Interviewer: The target is an HxlR family transcriptional regulator from Bacillota.

Target sequence: MKKYNIPVEAALEVIGGKWKVVILCHLIKGTKRTSELKRSMPTITQKMLTQQLRELEADGVIERKIYQQIPPKVEYSLTEYGWSLKEILDSLCAWGEKHIERNYEDKSLVLVEG

Starting nanobody, numbered sequentially along the chain: QVQLVESGGGLVQAGGSLRLSCAASGFTVSSYLMGWYRQAPGKQRELVAAIILHYMKEYGDSVKGRFTISRGNAKNTVYLQMNSLSVEDTAVYYCARVQPNRGVDDNGDNADYWGQGTQVTVSS

In silico complex, binder last:
């Protein structure tokens, strides 16, 4: 039986790591194709992106829709459970922007999307 | 009662600028995904810009770099600054609120409330 010392440990099992919160922040903007996510996250490898998406899907926070067409279309969106993270994601972005402002004189030089 | 009221549209020469305003009542704009959409005669409605809660923004490809969405929380108002306008920007511009637990989409199918629209006409 799994035990947690504090509840945030359970949250990090779902959203921990370098990429999952970033993926979720892009999906909160709306449904995205894999290519759109890769373009928004240029330093992630395709293999890593696919792995991260699979794990998020297995945890029930995103869903995949596959359209049978030529070429095949694959889209991702947040589930209802995934949307319950929106305030957490927004707070992380708010803290991140303030952190950038603390460390850089001109955030426009380091922040691509603004 | 939720209401969205657009203003600031009009006639402008190509290369000019306009600033649209969307005054909201009945809810707090910072708690929702808010968007600007436009529809030209004979065309499908398309996303122009969206602001997601406090910090995340999305733009349509044809306006990126020229248009800026922002929010004035004290006035409960969403703004669209439109620079370097061209005749292809001529359309009715609509303010929209996105349904809770939905993202923005290209056609606005996820919006639950719309303004009446404001006409923007760009002359050459």
């Amino acid at each position: 039986m799994k035990k947690y010392n504090i509840p945030v440990e359970a949250a990090l099992e779902v959203i921990g790591g370098k990429w999952k919160v970033v993926i979720l922040c892009h999906l909160i903007k709306g449904t995205k194709r894999t290519s759109e996510l890769k373009r928004s996250m240029p330093t992630i490898t395709q293999k890593m992106l696919t792995q991260q998406l699979r794990e998020l899907e297995a945890d029930g926070v995103i869903e995949r829709k596959i359209y049978q067409q030529i070429p095949p279309k694959v889209e991702y969106s947040l589930t209802e459970y995934g949307w319950s993270l929106k305030e957490i994601l927004d707070s992380l972005c708010a803290w991140g922007e303030k952190h950038i402002e603390r460390n850089y004189e001109d955030k426009s030089l380091v922040l691509v999307e603004g | 009662q939720v209401q969205l009221v657009e203003s600031g549209g009009g006639l402008v020469q190509a290369g000019g600028s306009l600033r649209l305003s969307c005054a909201a009542s009945g809810f707090t704009v910072s708690s929702y995904l808010m968007g600007w959409y436009r529809q030209a005669p004979g065309k499908q409605r398309e996303l122009v810009a969206a602001i997601i809660l406090h910090y995340m923004k999305e733009y349509g490809d044809s306006v990126k770099g020229r248009f800026t969405i922002s929010r004035g929380n004290a006035k409960n108002t969403v703004y669209l600054q439109m620079n370097s306008l061209s005749v292809e920007d001529t359309a009715v511009y609509y303010c929209a609120r996105v349904q809770p637990n939905r993202g923005v989409d290209d056609n606005g199918d996820n919006a639950d409330y719309w303004g009446q629209g404001t006409q923007v006409t760009v002359s050459s």

Designer: All structures and binding outcomes here are computed predictions, not measurements.

Interviewer: What does L53D/R102Y do to the nanobody?

Designer: It is predicted to be severely damaging. Binder Leu53 rests against target Asp90, while binder Arg102 only grazes target Trp83. The mutant has no reliable pose. Repulsion between aspartates is plausible, but neither mutation is isolated.

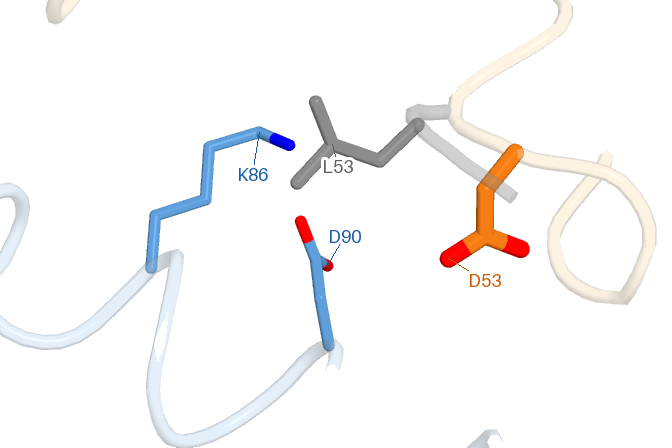
L53D near target Lys86 and Asp90, with the old side chain gray, the new one orange and target residues blue. Each close-up shows one of several predicted models, with close polar atoms joined by dashes; the text counts only contacts that most of the models share.

Interviewer: And L53V/Y55F/G103S?

Designer: This too is predicted to be very damaging, leaving no convincing complex. The original residues meet target Asp90, Cys93 and Ala94, with binder Gly103 skimming the target around Lys29. Even modest shape changes may upset that fit.

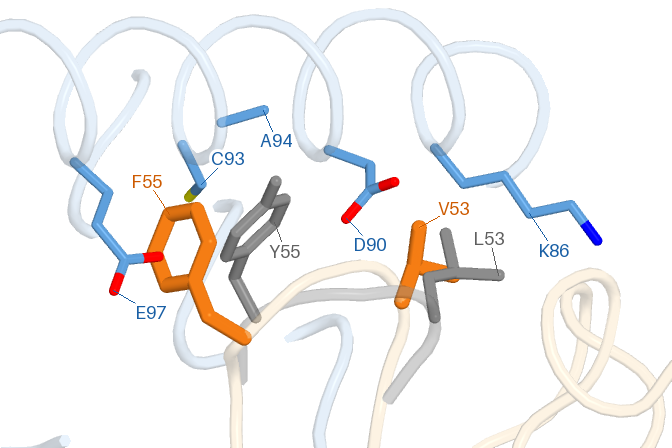
Y55F and L53V on the earlier pose, near target Asp90, Cys93 and Ala94.

Interviewer: What about K57S?

Designer: It is predicted to be advantageous and becomes the working design. Binder Lys57 brushes target Lys29 and Gly114; serine brushes only Gly114. The pose shifts, gaining hydrogen bonds to target Lys86 and Glu87 while losing others to Asp90 and Trp83, plus a salt bridge to Lys32. Removing a long, positive side chain near a target lysine may allow this rearrangement.

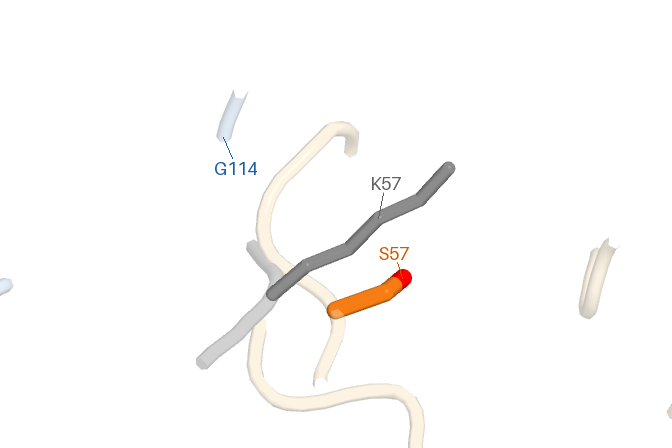
K57S beside target Gly114.

Interviewer: From there, M56E/S57K/N101Y?

Designer: The combination is predicted to be strongly damaging, with no dependable pose. It reverses the helpful serine mutation and replaces binder Met56 and Asn101, which lie against target Lys29 and Trp83. Any of these could contribute.

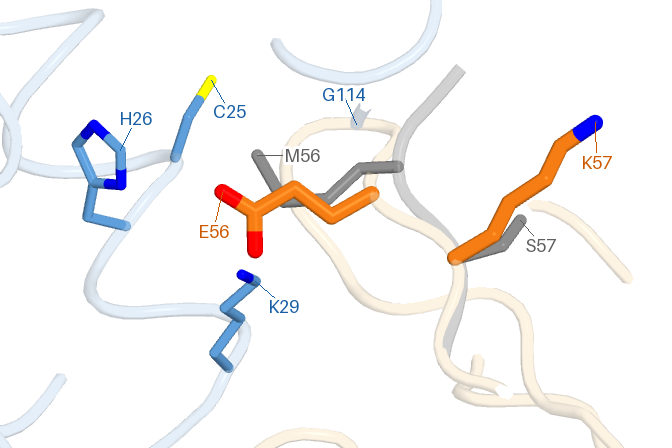
M56E and S57K on the earlier pose, near target Cys25, His26, Lys29 and Gly114.

Interviewer: How does S57T fare?

Designer: Threonine is predicted to be damaging, so serine stays. Both just reach target Gly114, and binder Leu33 even gains contact with target Lys86. The contacts don't explain the decline.

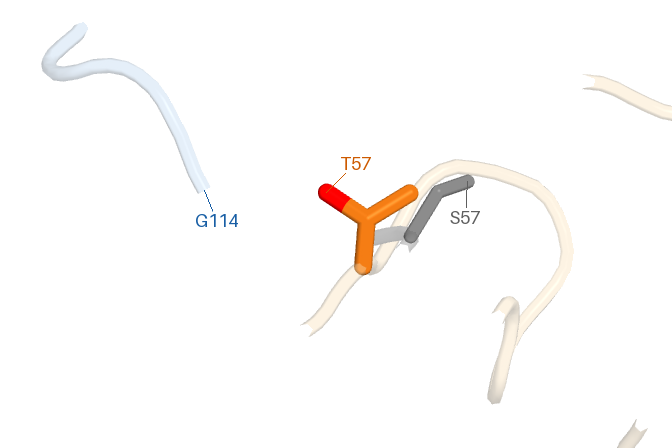
S57T beside target Gly114.

Interviewer: And Q99V/N101G?

Designer: That pair is predicted to be tolerated, with no real change, and is not kept. Binder position 99 has no lasting contact either way. Glycine at 101 loosens the contact with target Trp83, apparently at little cost here.

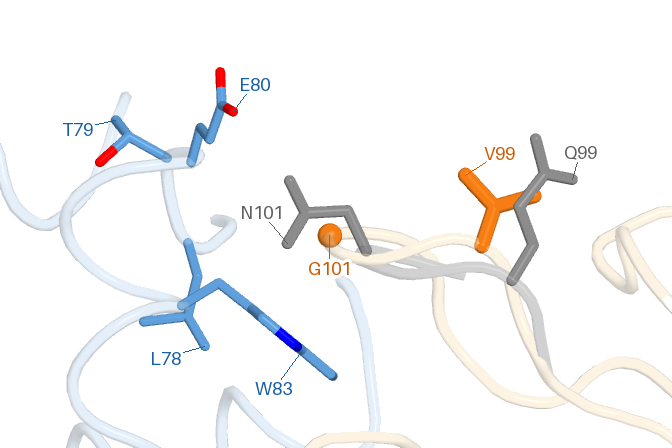
N101G and Q99V, with target Glu80 and Trp83.

Interviewer: What happens with S30R/L53R/Y55F?

Designer: It is predicted to be highly damaging, and no clear pose emerges. Binder Ser30 bonds through its backbone to target Lys86, and binder Tyr55 meets target Glu97 and Leu111. Binder Leu53 now nestles among target Cys25, Ile28, Leu89 and Cys93, a hydrophobic patch that probably suits arginine poorly.

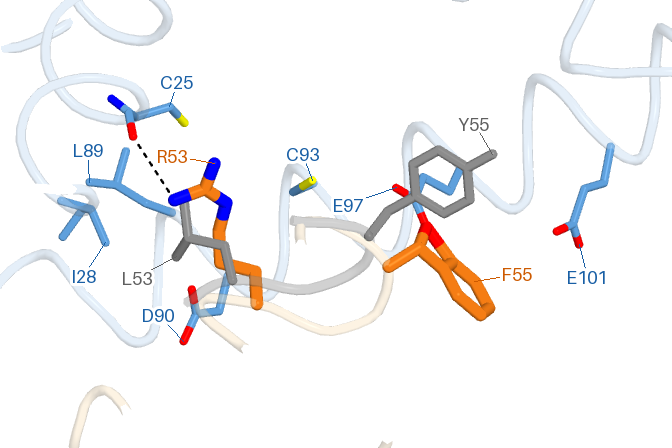
L53R and Y55F, with target Cys25, Ile28, Cys93 and Glu97.

Interviewer: How about S31A/E58W?

Designer: This mutant is predicted to be advantageous and is carried forward. Binder Glu58 has no steady partner, whereas tryptophan lies against target Lys29, perhaps covering the lysine's hydrocarbon stem. Alanine gives up serine's hydrogen bond to target Glu87. Elsewhere, backbone bonds to target Lys86 disappear, and binder Leu33 moves from target Trp83 to Ile28 and Lys86. Added packing may outweigh the lost bonds, though neither mutation earns sole credit.

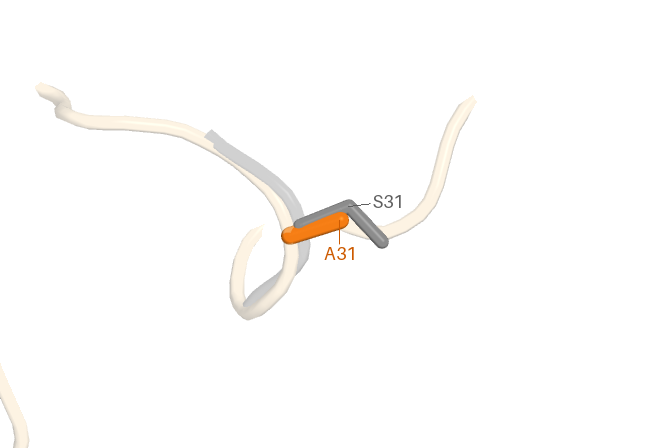
S31A, with the old binder laid onto the new pose and no target residue close enough to draw.

Interviewer: And H54F/W58Q?

Designer: The prediction is that it is damaging. Phenylalanine keeps histidine's backbone bond to target Asp90 and its packing against Cys93 and Ala94, adding Glu97. Glutamine loses the contact with target Lys29, a plausible cause, although other contacts also rearrange.

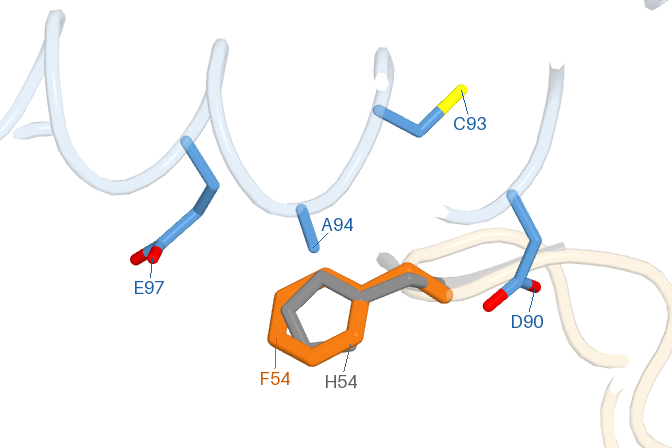
H54F among target Asp90, Cys93, Ala94 and Glu97.

Interviewer: What of L33W/L53H/W58D?

Designer: It is predicted to be severely damaging, without a credible complex. Both binder leucines touch target Ile28, and binder Trp58 covers target Lys29. Adding bulk, polarity and charge together probably disrupts this nonpolar packing.

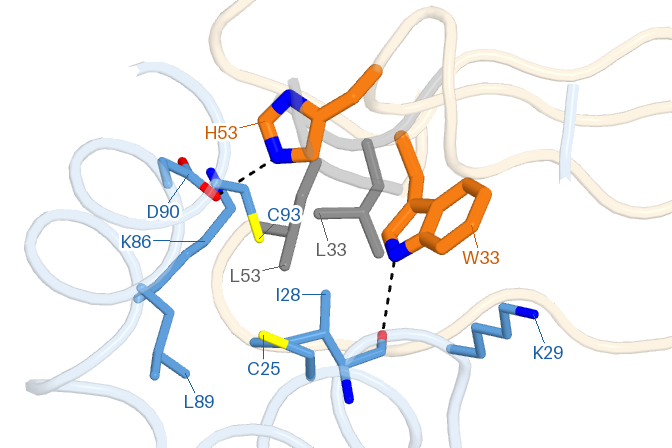
L53H and L33W near target Ile28, Lys86 and Cys93.

Interviewer: And Y55G/N101G/A111Y?

Designer: These are predicted to be very damaging together; the binder's placement becomes uncertain. Binder Tyr55 meets target Glu97, Lys107 and Leu111, while binder Asn101 now bonds to target Glu80 and Trp83. Glycines remove both side chains, a likelier cause than changing binder Ala111, which has no stable contact.

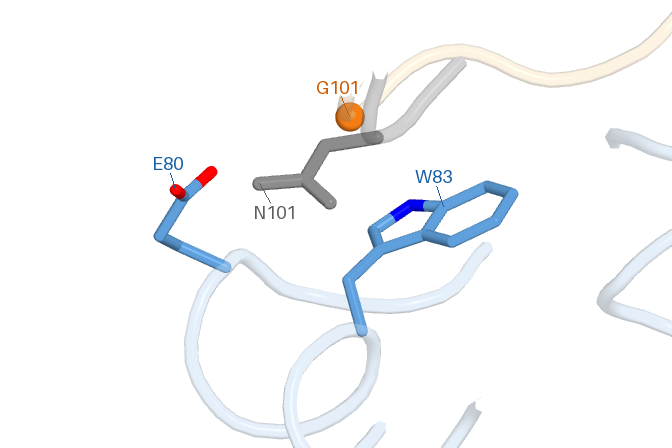
N101G on the earlier pose, beside target Glu80 and Trp83.

Interviewer: What does A31D/L53W/R102Y give?

Designer: A mutant predicted to be strongly damaging, with no trustworthy pose. Binder Ala31 and Arg102 only skim the target, so I suspect tryptophan overfills leucine's place between target Cys25, Ile28, Asp90 and Cys93.

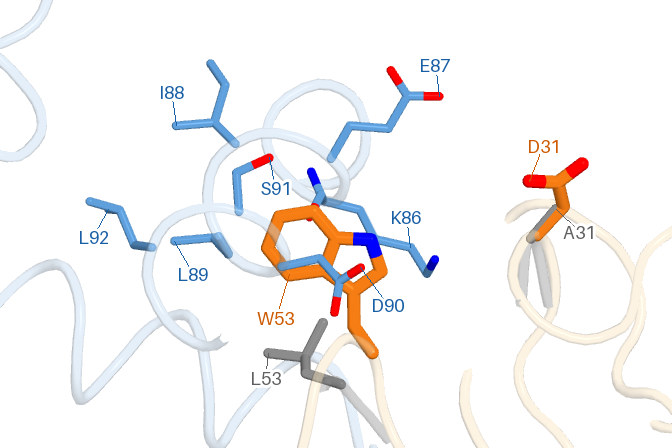
L53W and A31D on the earlier pose, near target Lys86, Glu87 and Asp90.

Interviewer: And A31D/G103H?

Designer: The pair is predicted to be highly damaging and leaves the pose unresolved. Binder Ala31 grazes target Lys86, and binder Gly103 sits beside target Ile28, Lys29, Gly30 and Trp83. Histidine may not fit there, though aspartate could also contribute.

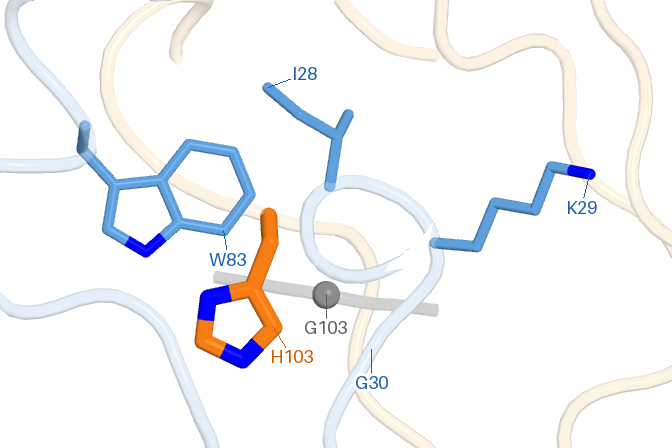
G103H beside target Ile28, Lys29, Gly30 and Trp83.

Interviewer: What about Y55W alone?

Designer: Tryptophan is predicted to be severely damaging. Tyrosine's packing against target Glu97, Lys107 and Leu111 gives way to no reliable arrangement, suggesting that the larger ring is hard to accommodate.

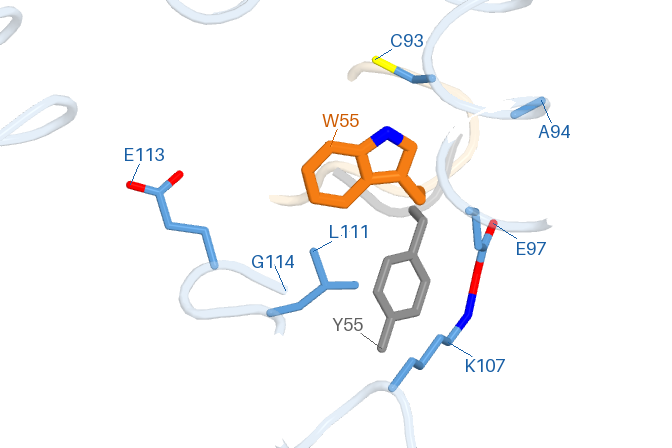
Y55W near target Glu97, Lys107 and Leu111.

Interviewer: And N101G alone?

Designer: Here it is predicted to be very damaging, with no settled pose. When glycine is tolerated alongside Q99V, the asparagine it replaces merely leans on target Trp83. In this working design, that asparagine also hydrogen-bonds to target Glu80 and, through its backbone, Trp83, so there seems to be more to lose.

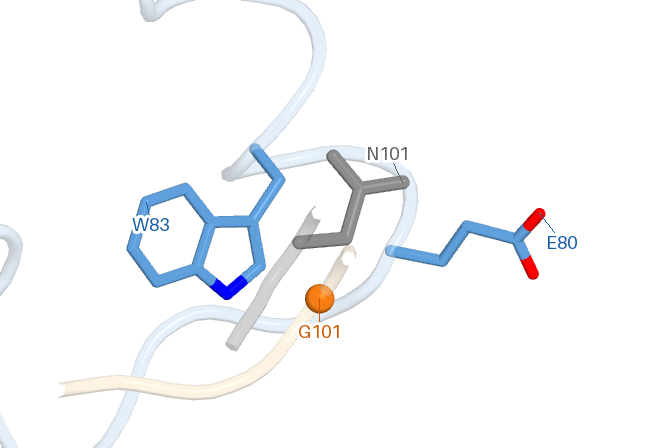
N101G beside target Glu80 and Trp83.

Interviewer: How does G103E do?

Designer: It is predicted to be strongly damaging, and no convincing complex remains. Glycine only lightly touches target Ile28, Lys29, Gly30 and Trp83, but its small size or backbone flexibility may let the loop approach them.

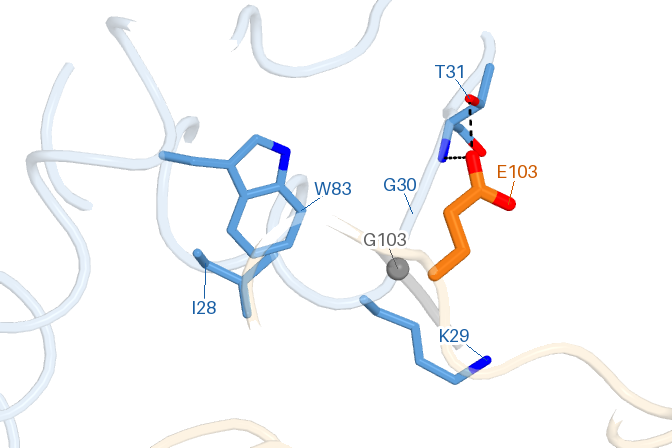
G103E near target Ile28, Lys29, Gly30 and Trp83.

Interviewer: And Y55Q/N101M/R102K?

Designer: Together they are predicted to be advantageous, giving a new working design. Glutamine gives up tyrosine's contacts with target Lys107 and Leu111 but adds a hydrogen bond to Glu97, a natural partner for its amide. Methionine trades asparagine's bond to target Glu80 for packing, retaining the backbone bond and packing with Trp83. Lysine, like arginine, hardly reaches that tryptophan. The individual contributions cannot be separated.

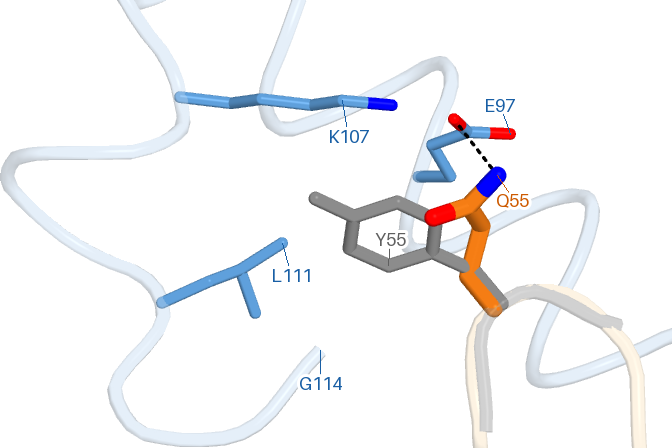
Y55Q near target Glu97, Lys107 and Leu111.

Interviewer: What about M56D?

Designer: Aspartate is predicted to be severely damaging, with no dependable pose. Methionine lies against target Cys25 and His26, and a short, charged side chain probably cannot replace that packing.

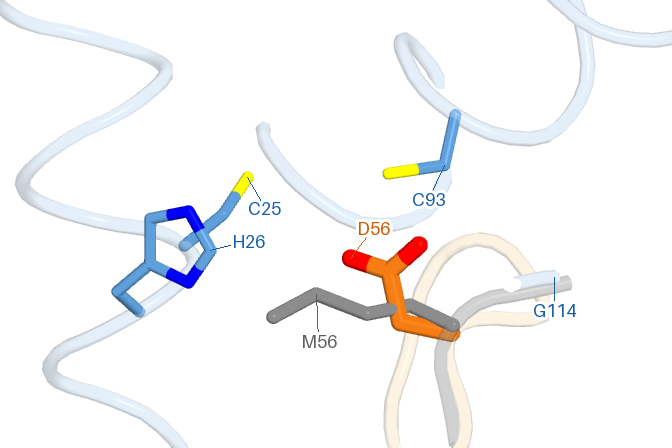
M56D on the earlier pose, near target Cys25 and His26.

Interviewer: Which design comes out best?

Designer: The one carrying S31A/Y55Q/K57S/E58W/N101M/R102K. Its predicted binding is far better than the starting design's, with moderate confidence in the modeled interface.

Its sequence: QVQLVESGGGLVQAGGSLRLSCAASGFTVSAYLMGWYRQAPGKQRELVAAIILHQMSWYGDSVKGRFTISRGNAKNTVYLQMNSLSVEDTAVYYCARVQPMKGVDDNGDNADYWGQGTQVTVSS

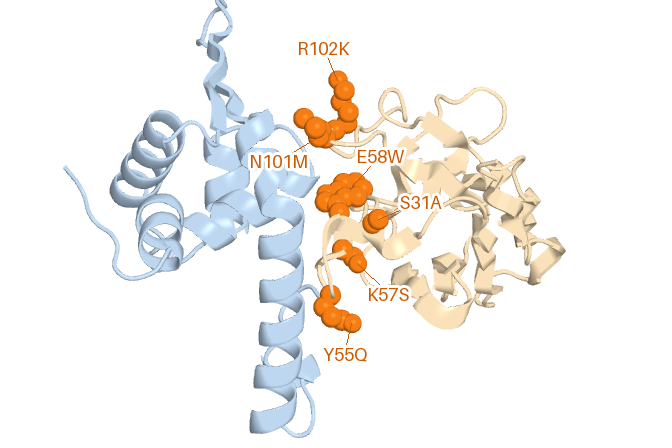
The final complex, with the target pale blue, the binder pale orange and side chains that differ from the start as orange spheres.

Interviewer: So what does this target want from a binder?

Designer: The predictions favor nonpolar packing centered on CDR2. Binder Leu53 sits among target Cys25, Ile28 and Cys93, supported by binder Leu33, Ile52 and Met56, while binder Trp58 covers target Lys29. Alongside, they favor hydrogen-bonding side chains, binder His54 and Gln55, facing target Glu97, and a small serine at binder position 57.

In CDR3, they favor a side chain at 101, such as methionine, that reaches target Glu80 and Trp83, and glycine at 103, next to binder Val104's backbone bonds with target Lys29.

They disfavor tryptophan at binder position 55, aspartate at 56, threonine or lysine at 57, glutamate at 103, and glycine at 101 once that position is hydrogen-bonded. Replacing binder Leu53 also looks risky, although every such mutant carries other mutations too.